The target was a DUF305 domain-containing protein from Halomonas.

Target sequence: MHRHGDQPESEASGHMHDASQHHADIDHDDADHGHDHGESVEDEHADDPAVQAYLEANERMHAGMTQGFTGNPDVDFARGMIPHHRGAIDMAEVLLEHGEDEELKALAREIIDAQEEEIAFLKQWLERHGH

Starting binder sequence: SFARRLRRYFRAANRGEGVEEVKRIIEEAIREAPPDIQEMGRREWRAFRESGEADNPLALAFFGLDFFFPALLEFLRRRRERS

A model of the two together, with the target as the first chain:
């Protein structure tokens, strides 16, 4: 279990390479960047379904990114883009469920369709190449 | 528009148009973002470039989603307040 309550200030486990404390508001310095540590934001928005959906999607996406690398750049790209595309689908689903703008909802539907096709292609490509 | 920027991002990231094009799209999106998101985006983008990962196409694609998702939430919030 990771330490919670740390101010994320900067980098972030969820962002690049699980470096912790990115914009997931993580920071092992518990001084106050004075203001609102990430916990404040989480507390104030704990009941917002769109924020919860974002936090869950971000966690899933970055967990997928850390699935291990083979050293083959083509395979590693294909394997990493699958969780990237799932994150995009999750974002688009937030638009459909919580958004009211019809142009953005239309874009959300485009994103979902395109990403599902890309995921299917990437999975097939990986299978053909022994992964 | 925000929608156009988001569409361009997915095209560039998915189609392998190259790291420099994805960087350009992200920088433009940060510049056009609402003030709160723009400040966050500039800070995060600077840290990401300093980490040395900005030339990694996979890491760059992930950074883009990490920026665009909260930017989208703020955009939806602002339109709701005006409706």
């Amino acid at each position: 279990m990771h330490r919670h309550g740390d101010q994320p200030e900067s980098e972030a486990s969820g962002h690049m390479h699980d470096a912790s404390q990115h914009h997931a508001d993580i920071d092992h310095d518990d001084a106050d960047h004075g203001h609102d540590h990430g916990e404040s934001v989480e507390d104030e928005h704990a009941d917002d379904p769109a924020v919860q959906a974002y936090l869950e999607a971000n966690e899933r996406m970055h967990a997928g990114m850390t699935q291990g690398f083979t050293g083959n750049p083509d395979v590693d790209f294909a394997r990493g883009m699958i969780p990237h595309h799932r994150g995009a689908i999750d974002m688009a689903e937030v638009l459909l469920e919580h958004g009211e703008d019809e142009e953005l909802k239309a874009l959300a539907r485009e994103i979902i369709d395109a990403q599902e096709e890309e995921i299917a292609f990437l999975k097939q490509w990986l299978e053909r190449h022994g992964h | 528009s925000f929608a156009r920027r988001l569409r361009r991002y997915f095209r560039a990231a998915n189609r392998g148009e190259g790291v420099e094009e994805v960087k350009r799209i992200i920088e433009e999106a940060i510049r056009e973002a609402p003030p709160d998101i723009q400040e966050m985006g500039r800070r995060e983008w600077r840290a990401f470039r300093e980490s040395g990962e900005a030339d990694n196409p996979l890491a760059l694609a992930f950074f883009g989603l990490d920026f665009f998702f909260p930017a989208l939430l703020e955009f939806l919030r602002r339109r709701r307040e005006r409706s």

All structures and binding outcomes described here were predicted by computer rather than measured.

## Round 1: L72R

Our calculations indicated that L72R strongly disfavored complex formation, so the starting design remained the reference. Leu72, in binder helix 4, had rested against target Met91 and Leu95. The arginine variant could not be placed reliably, perhaps because a charge is costly to bury among nonpolar side chains.

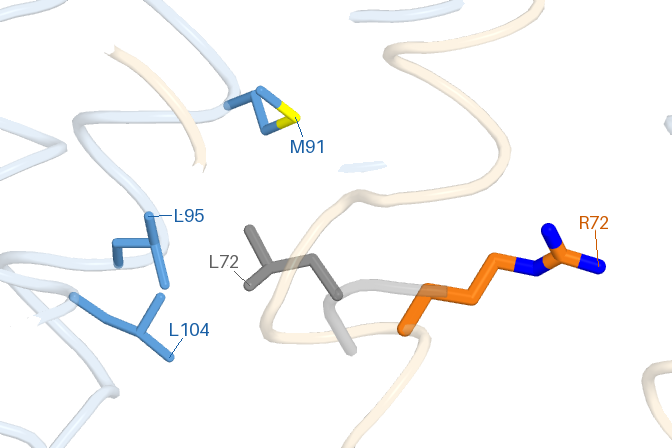
L72R overlaid on the earlier pose near target Met91, Leu95 and Leu104, with the old side chain gray, the new one orange and target residues blue. The close-ups each come from a single predicted structure, whose polar contacts are dashed; a bond that most other predictions lack is treated as absent in the text.

## Round 2: R7Y

With R7Y, the target was predicted to be held more weakly, and the substitution was dropped. Arg7, in binder helix 1, had leaned on target Leu107 and formed a salt bridge with Glu110. Tyrosine cannot supply that charge, a plausible cause, although the variant's binding geometry was uncertain.

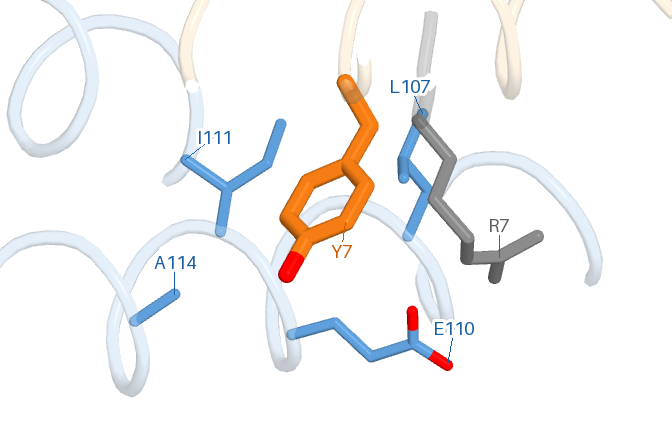
R7Y beside target Leu107, Glu110 and Ile111.

## Round 3: F75L/R79Y

Binding-wise, the F75L/R79Y variant was predicted to be essentially unchanged, and the reference stood. In helix 4, Leu75 lost the phenylalanine's contact with target Leu104, while Tyr79 lay against target Asp101 in place of the arginine's salt bridge. The binder shifted, gaining contacts with target Gln115 and Glu118 and losing some with Met91. These changes may have offset one another.

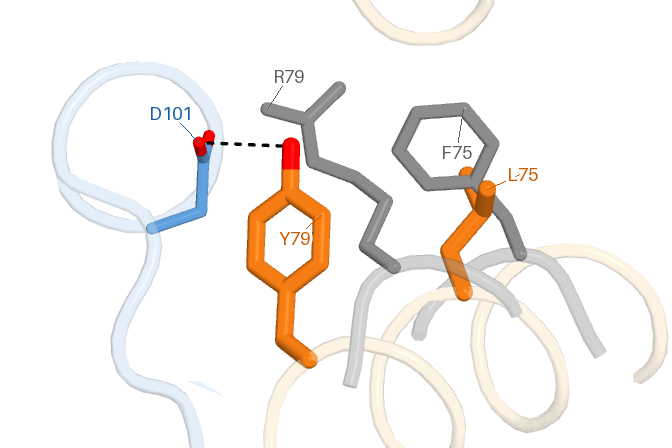
F75L/R79Y near target Asp101, with the old binder overlaid on the new pose.

## Round 4: F69Q

Our calculations indicated that F69Q disfavored binding, and it was set aside. The helix 4 phenylalanine had contacted target Tyr54 and Met91. No dependable pose emerged with glutamine, which is polar and probably a poor replacement for a ring against these aromatic and sulfur-containing partners.

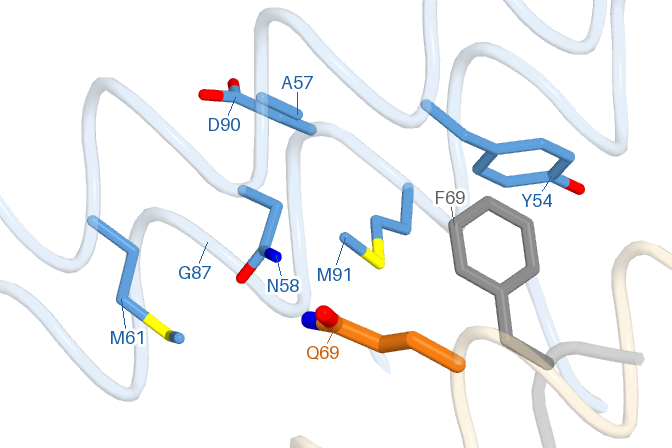
F69Q among target Tyr54, Met61 and Met91.

## Round 5: G16P

Adopting G16P was expected to tighten the hold on the target, and this variant became the reference. Gly16, at the start of binder helix 2, had made no consistent contact, whereas proline settled against target Phe77. Proline pairs well with aromatic rings and restricts the backbone, and either property may have helped. As the binder moved, its Arg7, Tyr9 and Phe10 gained packing with target Glu110, His84 and Gln115, respectively, though Phe10 left Met91.

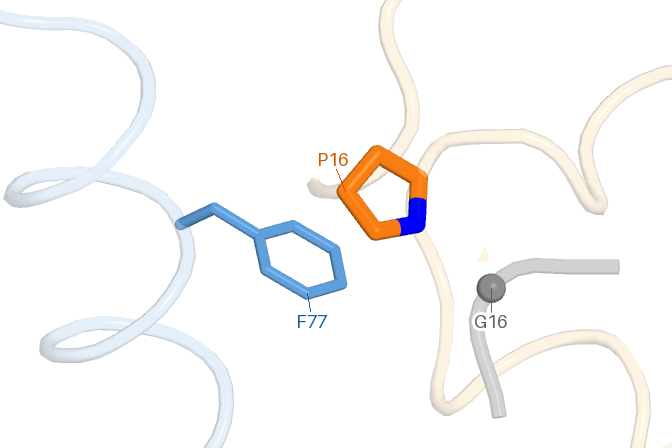
G16P beside target Phe77, with the old binder overlaid on the new pose.

## Round 6: F10W

In predicted binding, the F10W variant was severely impaired, and it was discarded. Phe10 of helix 1 had nestled against target Ala88, Ile111 and Gln115. Tryptophan left the complex poorly defined, suggesting that its larger ring did not fit this space.

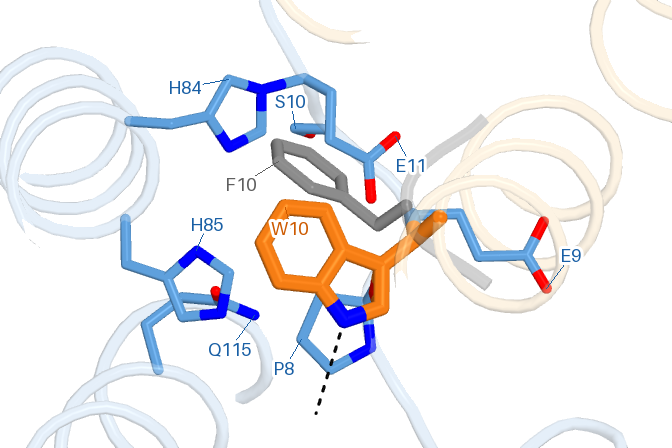
F10W near target His84, His85 and Gln115.

## Round 7: P57W

Our calculations indicated that P57W heavily disfavored association, so proline stayed. Pro57, in binder helix 4, had also lain against target Phe77. The tryptophan variant had no trustworthy placement; its bulk, or the loss of proline's backbone constraint, may have been responsible.

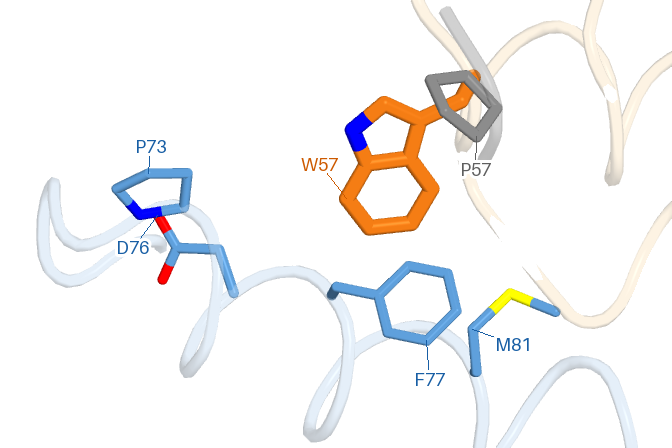
P57W near target Asp76, Phe77 and Met81.

## Round 8: A3Y

With A3Y, the modelled grip on the target was weaker, and the reference was kept. Ala3, early in helix 1, had only grazed target Glu103 and Leu107. Tyrosine pressed against both and against Leu104, but the binder shifted and its Arg7 stopped packing against target Glu110. The added contact apparently did not pay for the displacement.

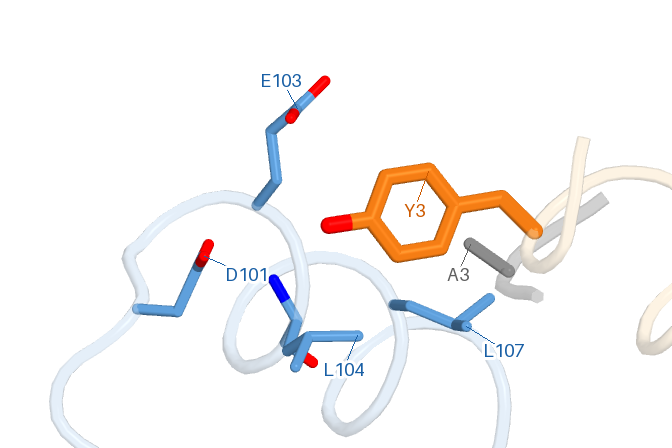
A3Y beside target Glu103, Leu104 and Leu107.

## Round 9: A3M

Binding-wise, the A3M variant was computed to be impaired, and alanine was retained. Methionine reached the same target residues as tyrosine and likewise cost the packing of binder Arg7. Binder Phe10 regained target Met91, but binder Arg80 lost its salt bridge to target Asp48. The similar results for a rigid and a flexible side chain suggested that size was the obstacle.

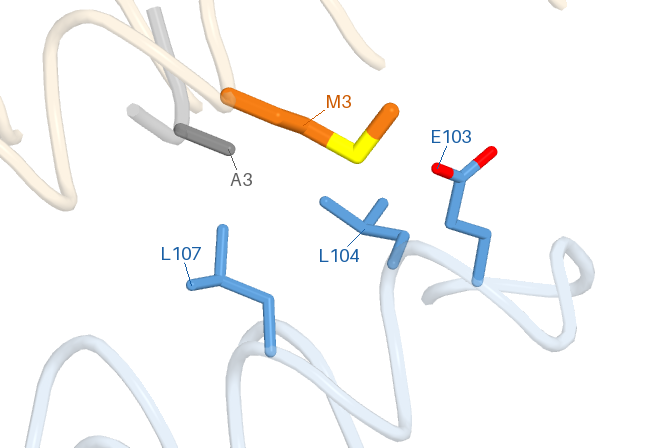
A3M beside target Glu103, Leu104 and Leu107.

## Round 10: F62Y/E74K

Our calculations indicated that F62Y/E74K favored complex formation, making this variant the reference. In helix 4, Tyr62 preserved the phenylalanine's contacts with target Met61, His62, Met65 and His84, added Gly80, and hydrogen-bonded to the backbone of Gly80 and His84. Lys74 brushed target Val41, where glutamate had made no lasting contact, and binder Leu58 reached target Met65 as the pose adjusted.

Tyrosine can add polar bonding without giving up ring packing, while lysine may suit this acidic target better than glutamate. Neither was tested alone, so the credit could not be divided.

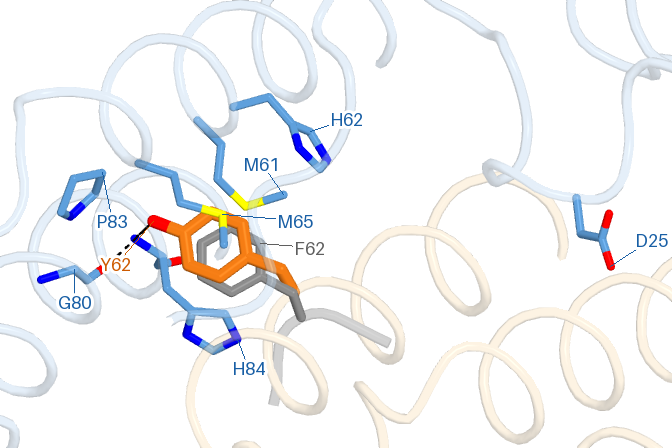
F62Y near target Met61, His62, Met65, Gly80 and His84.

## Round 11: Y62W/L65M

Adopting Y62W/L65M was predicted to loosen the hold greatly, and neither substitution was kept. Trp62 retained the hydrogen bond to the target's Gly80 backbone but lost that to His84, and traded packing against His62 and Gly80 for Pro83. One helical turn away, binder Met65 touched target Gly87 instead of Met91. Binder Asp66 also lost its hydrogen bond to target Asn58. Reshaping this closely fitted patch probably outweighed the contacts gained elsewhere, though either substitution could have been responsible.

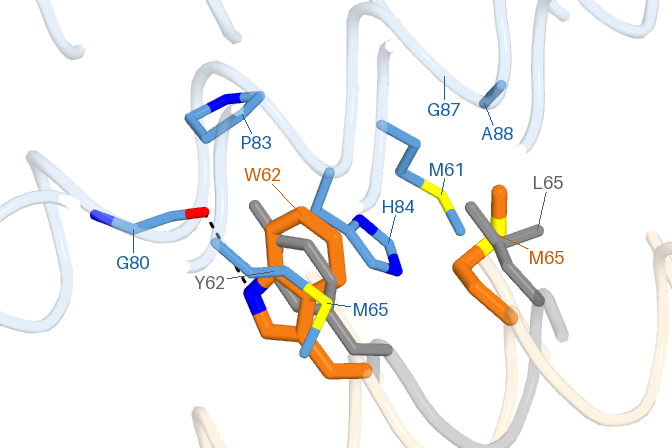
Y62W/L65M among target Met61, Met65, Gly80, Pro83 and His84.

## Round 12: R77L

In modelled binding, the R77L variant was improved, and it became the reference. Arg77 of helix 4 had packed against and hydrogen-bonded to target His45 and paired with Asp48. Leucine kept only the His45 packing. The binder resettled, bringing its Phe69 against target Ala88 and its Ala3 against Leu107 while surrendering other contacts. Exposed polar bonds compete with water, so a compact nonpolar side chain may have been worth more here.

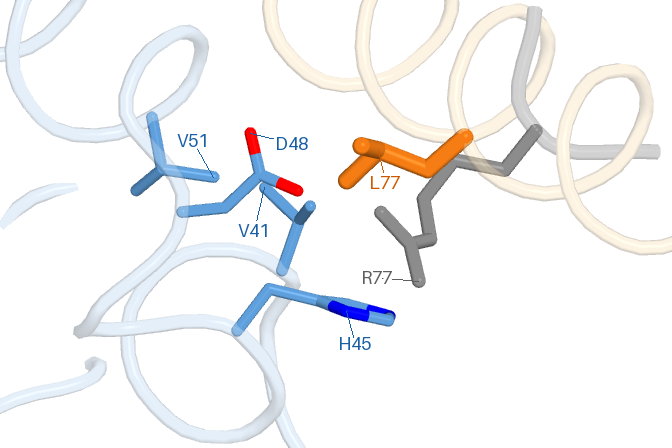
R77L near target Val41, His45, Asp48 and Val51.

## Round 13: S83Q

Our calculations indicated that S83Q was roughly neutral toward binding, so the reference remained. Ser83, the binder's last residue, had hydrogen-bonded to target Glu100, whereas glutamine found no steady partner in the shifted pose. A bond at a mobile chain end probably contributed little.

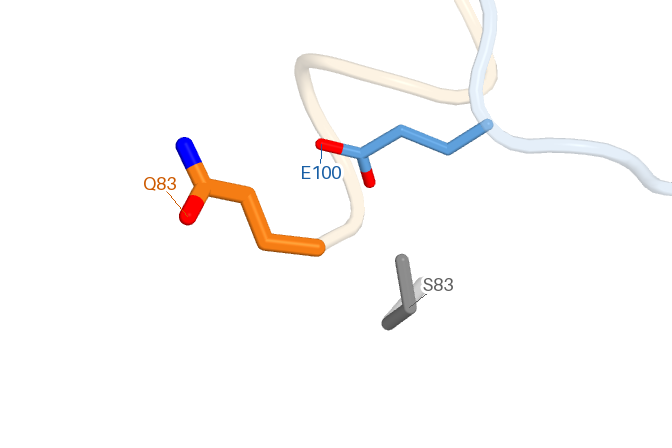
S83Q near target Glu100.

## Round 14: A13F

With A13F, the target was expected to be held far more weakly, and the substitution was rejected. Ala13 of helix 1 had lightly touched target Phe77 and Met81. Phenylalanine packed against Met81, but the binder moved: its Asn14 lost target His85 and Glu118, and its Pro16 left Phe77. Although some contacts returned elsewhere, the ring seemed to wedge this region apart.

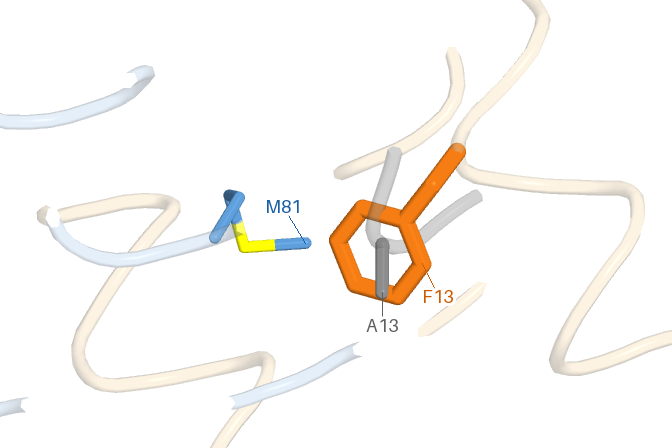
A13F beside target Met81.

## Round 15: M40R

Binding-wise, the M40R variant was predicted to be improved, and it replaced the reference. Met40, in binder helix 3, had no persistent target contact, while arginine formed a salt bridge with target Glu42. Binder Leu76 and Arg79 also gained packing against target Leu104 and Asp101 as the pose changed. A long, positive side chain plausibly suited this acidic stretch of the target.

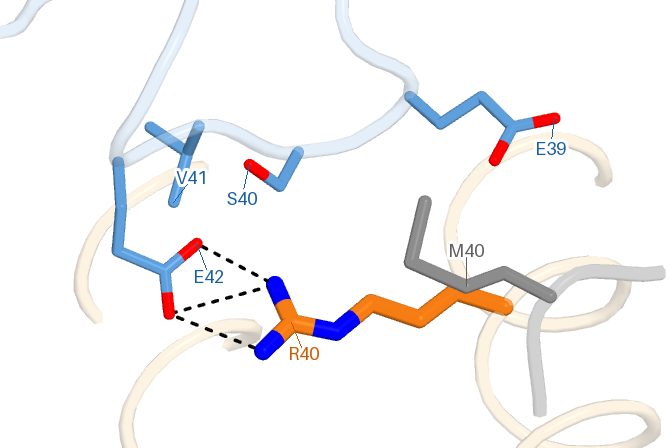
M40R near target Glu39, Val41 and Glu42, with the old binder overlaid on the new pose.

## Round 16: L77Q

Our calculations indicated that L77Q markedly disfavored complex formation, so leucine stayed. Glutamine only skimmed target His45, Asp48 and Val51, where leucine had sat firmly against His45. The binder shifted, breaking the bridge from its Arg40 to target Glu42 and drawing its Phe69 away from target Ala88. With leucine ahead of both arginine and glutamine, nonpolar packing appeared to matter most here.

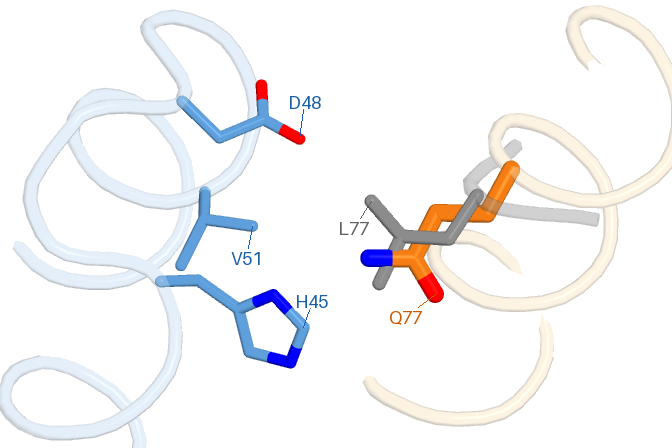
L77Q near target His45, Asp48 and Val51, with the old binder overlaid on the new pose.

## The resulting design

The best design came from round 15 and carried G16P/M40R/F62Y/E74K/R77L. It was predicted to bind far better than the starting design, with a confidently modelled interface.

Final binder sequence: SFARRLRRYFRAANRPEGVEEVKRIIEEAIREAPPDIQERGRREWRAFRESGEADNPLALAYFGLDFFFPALLKFLLRRRERS

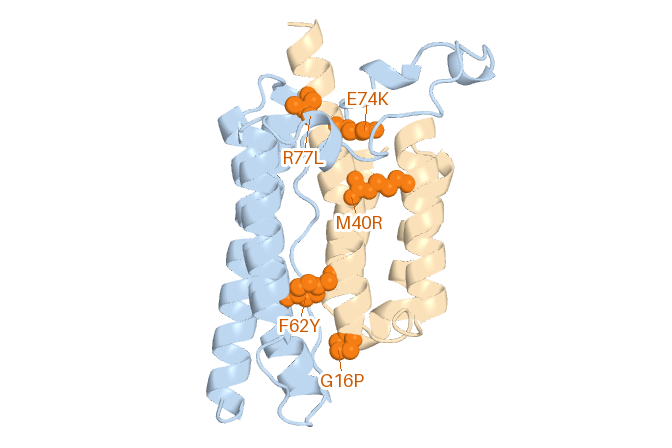
The final complex, with the target pale blue, the binder pale orange and side chains that differ from the start shown as orange spheres.

The predictions favored a closely fitted, largely nonpolar core on binder helices 1 and 4: Phe10 against target Ala88 and Ile111, Phe69 against Tyr54 and Met91, Leu72 against Leu95, and Leu77 against His45. Binder prolines 16 and 57 suited target Phe77. Tyr62, introduced with Lys74, combined ring packing with hydrogen bonds to the target backbone, beside the binder's Leu65 and Asp66. Around this core, positive charge was favored at binder positions 7 and 40, facing target Glu110 and Glu42, whereas the terminal hydrogen bond appeared dispensable.

The predictions argued against enlarging binder alanines 3 and 13, placing tryptophan at 10 or 57, combining Trp62 with Met65, or putting polar side chains at 69, 72 or 77. Added contacts seemed to help only when the neighboring fit could accommodate them.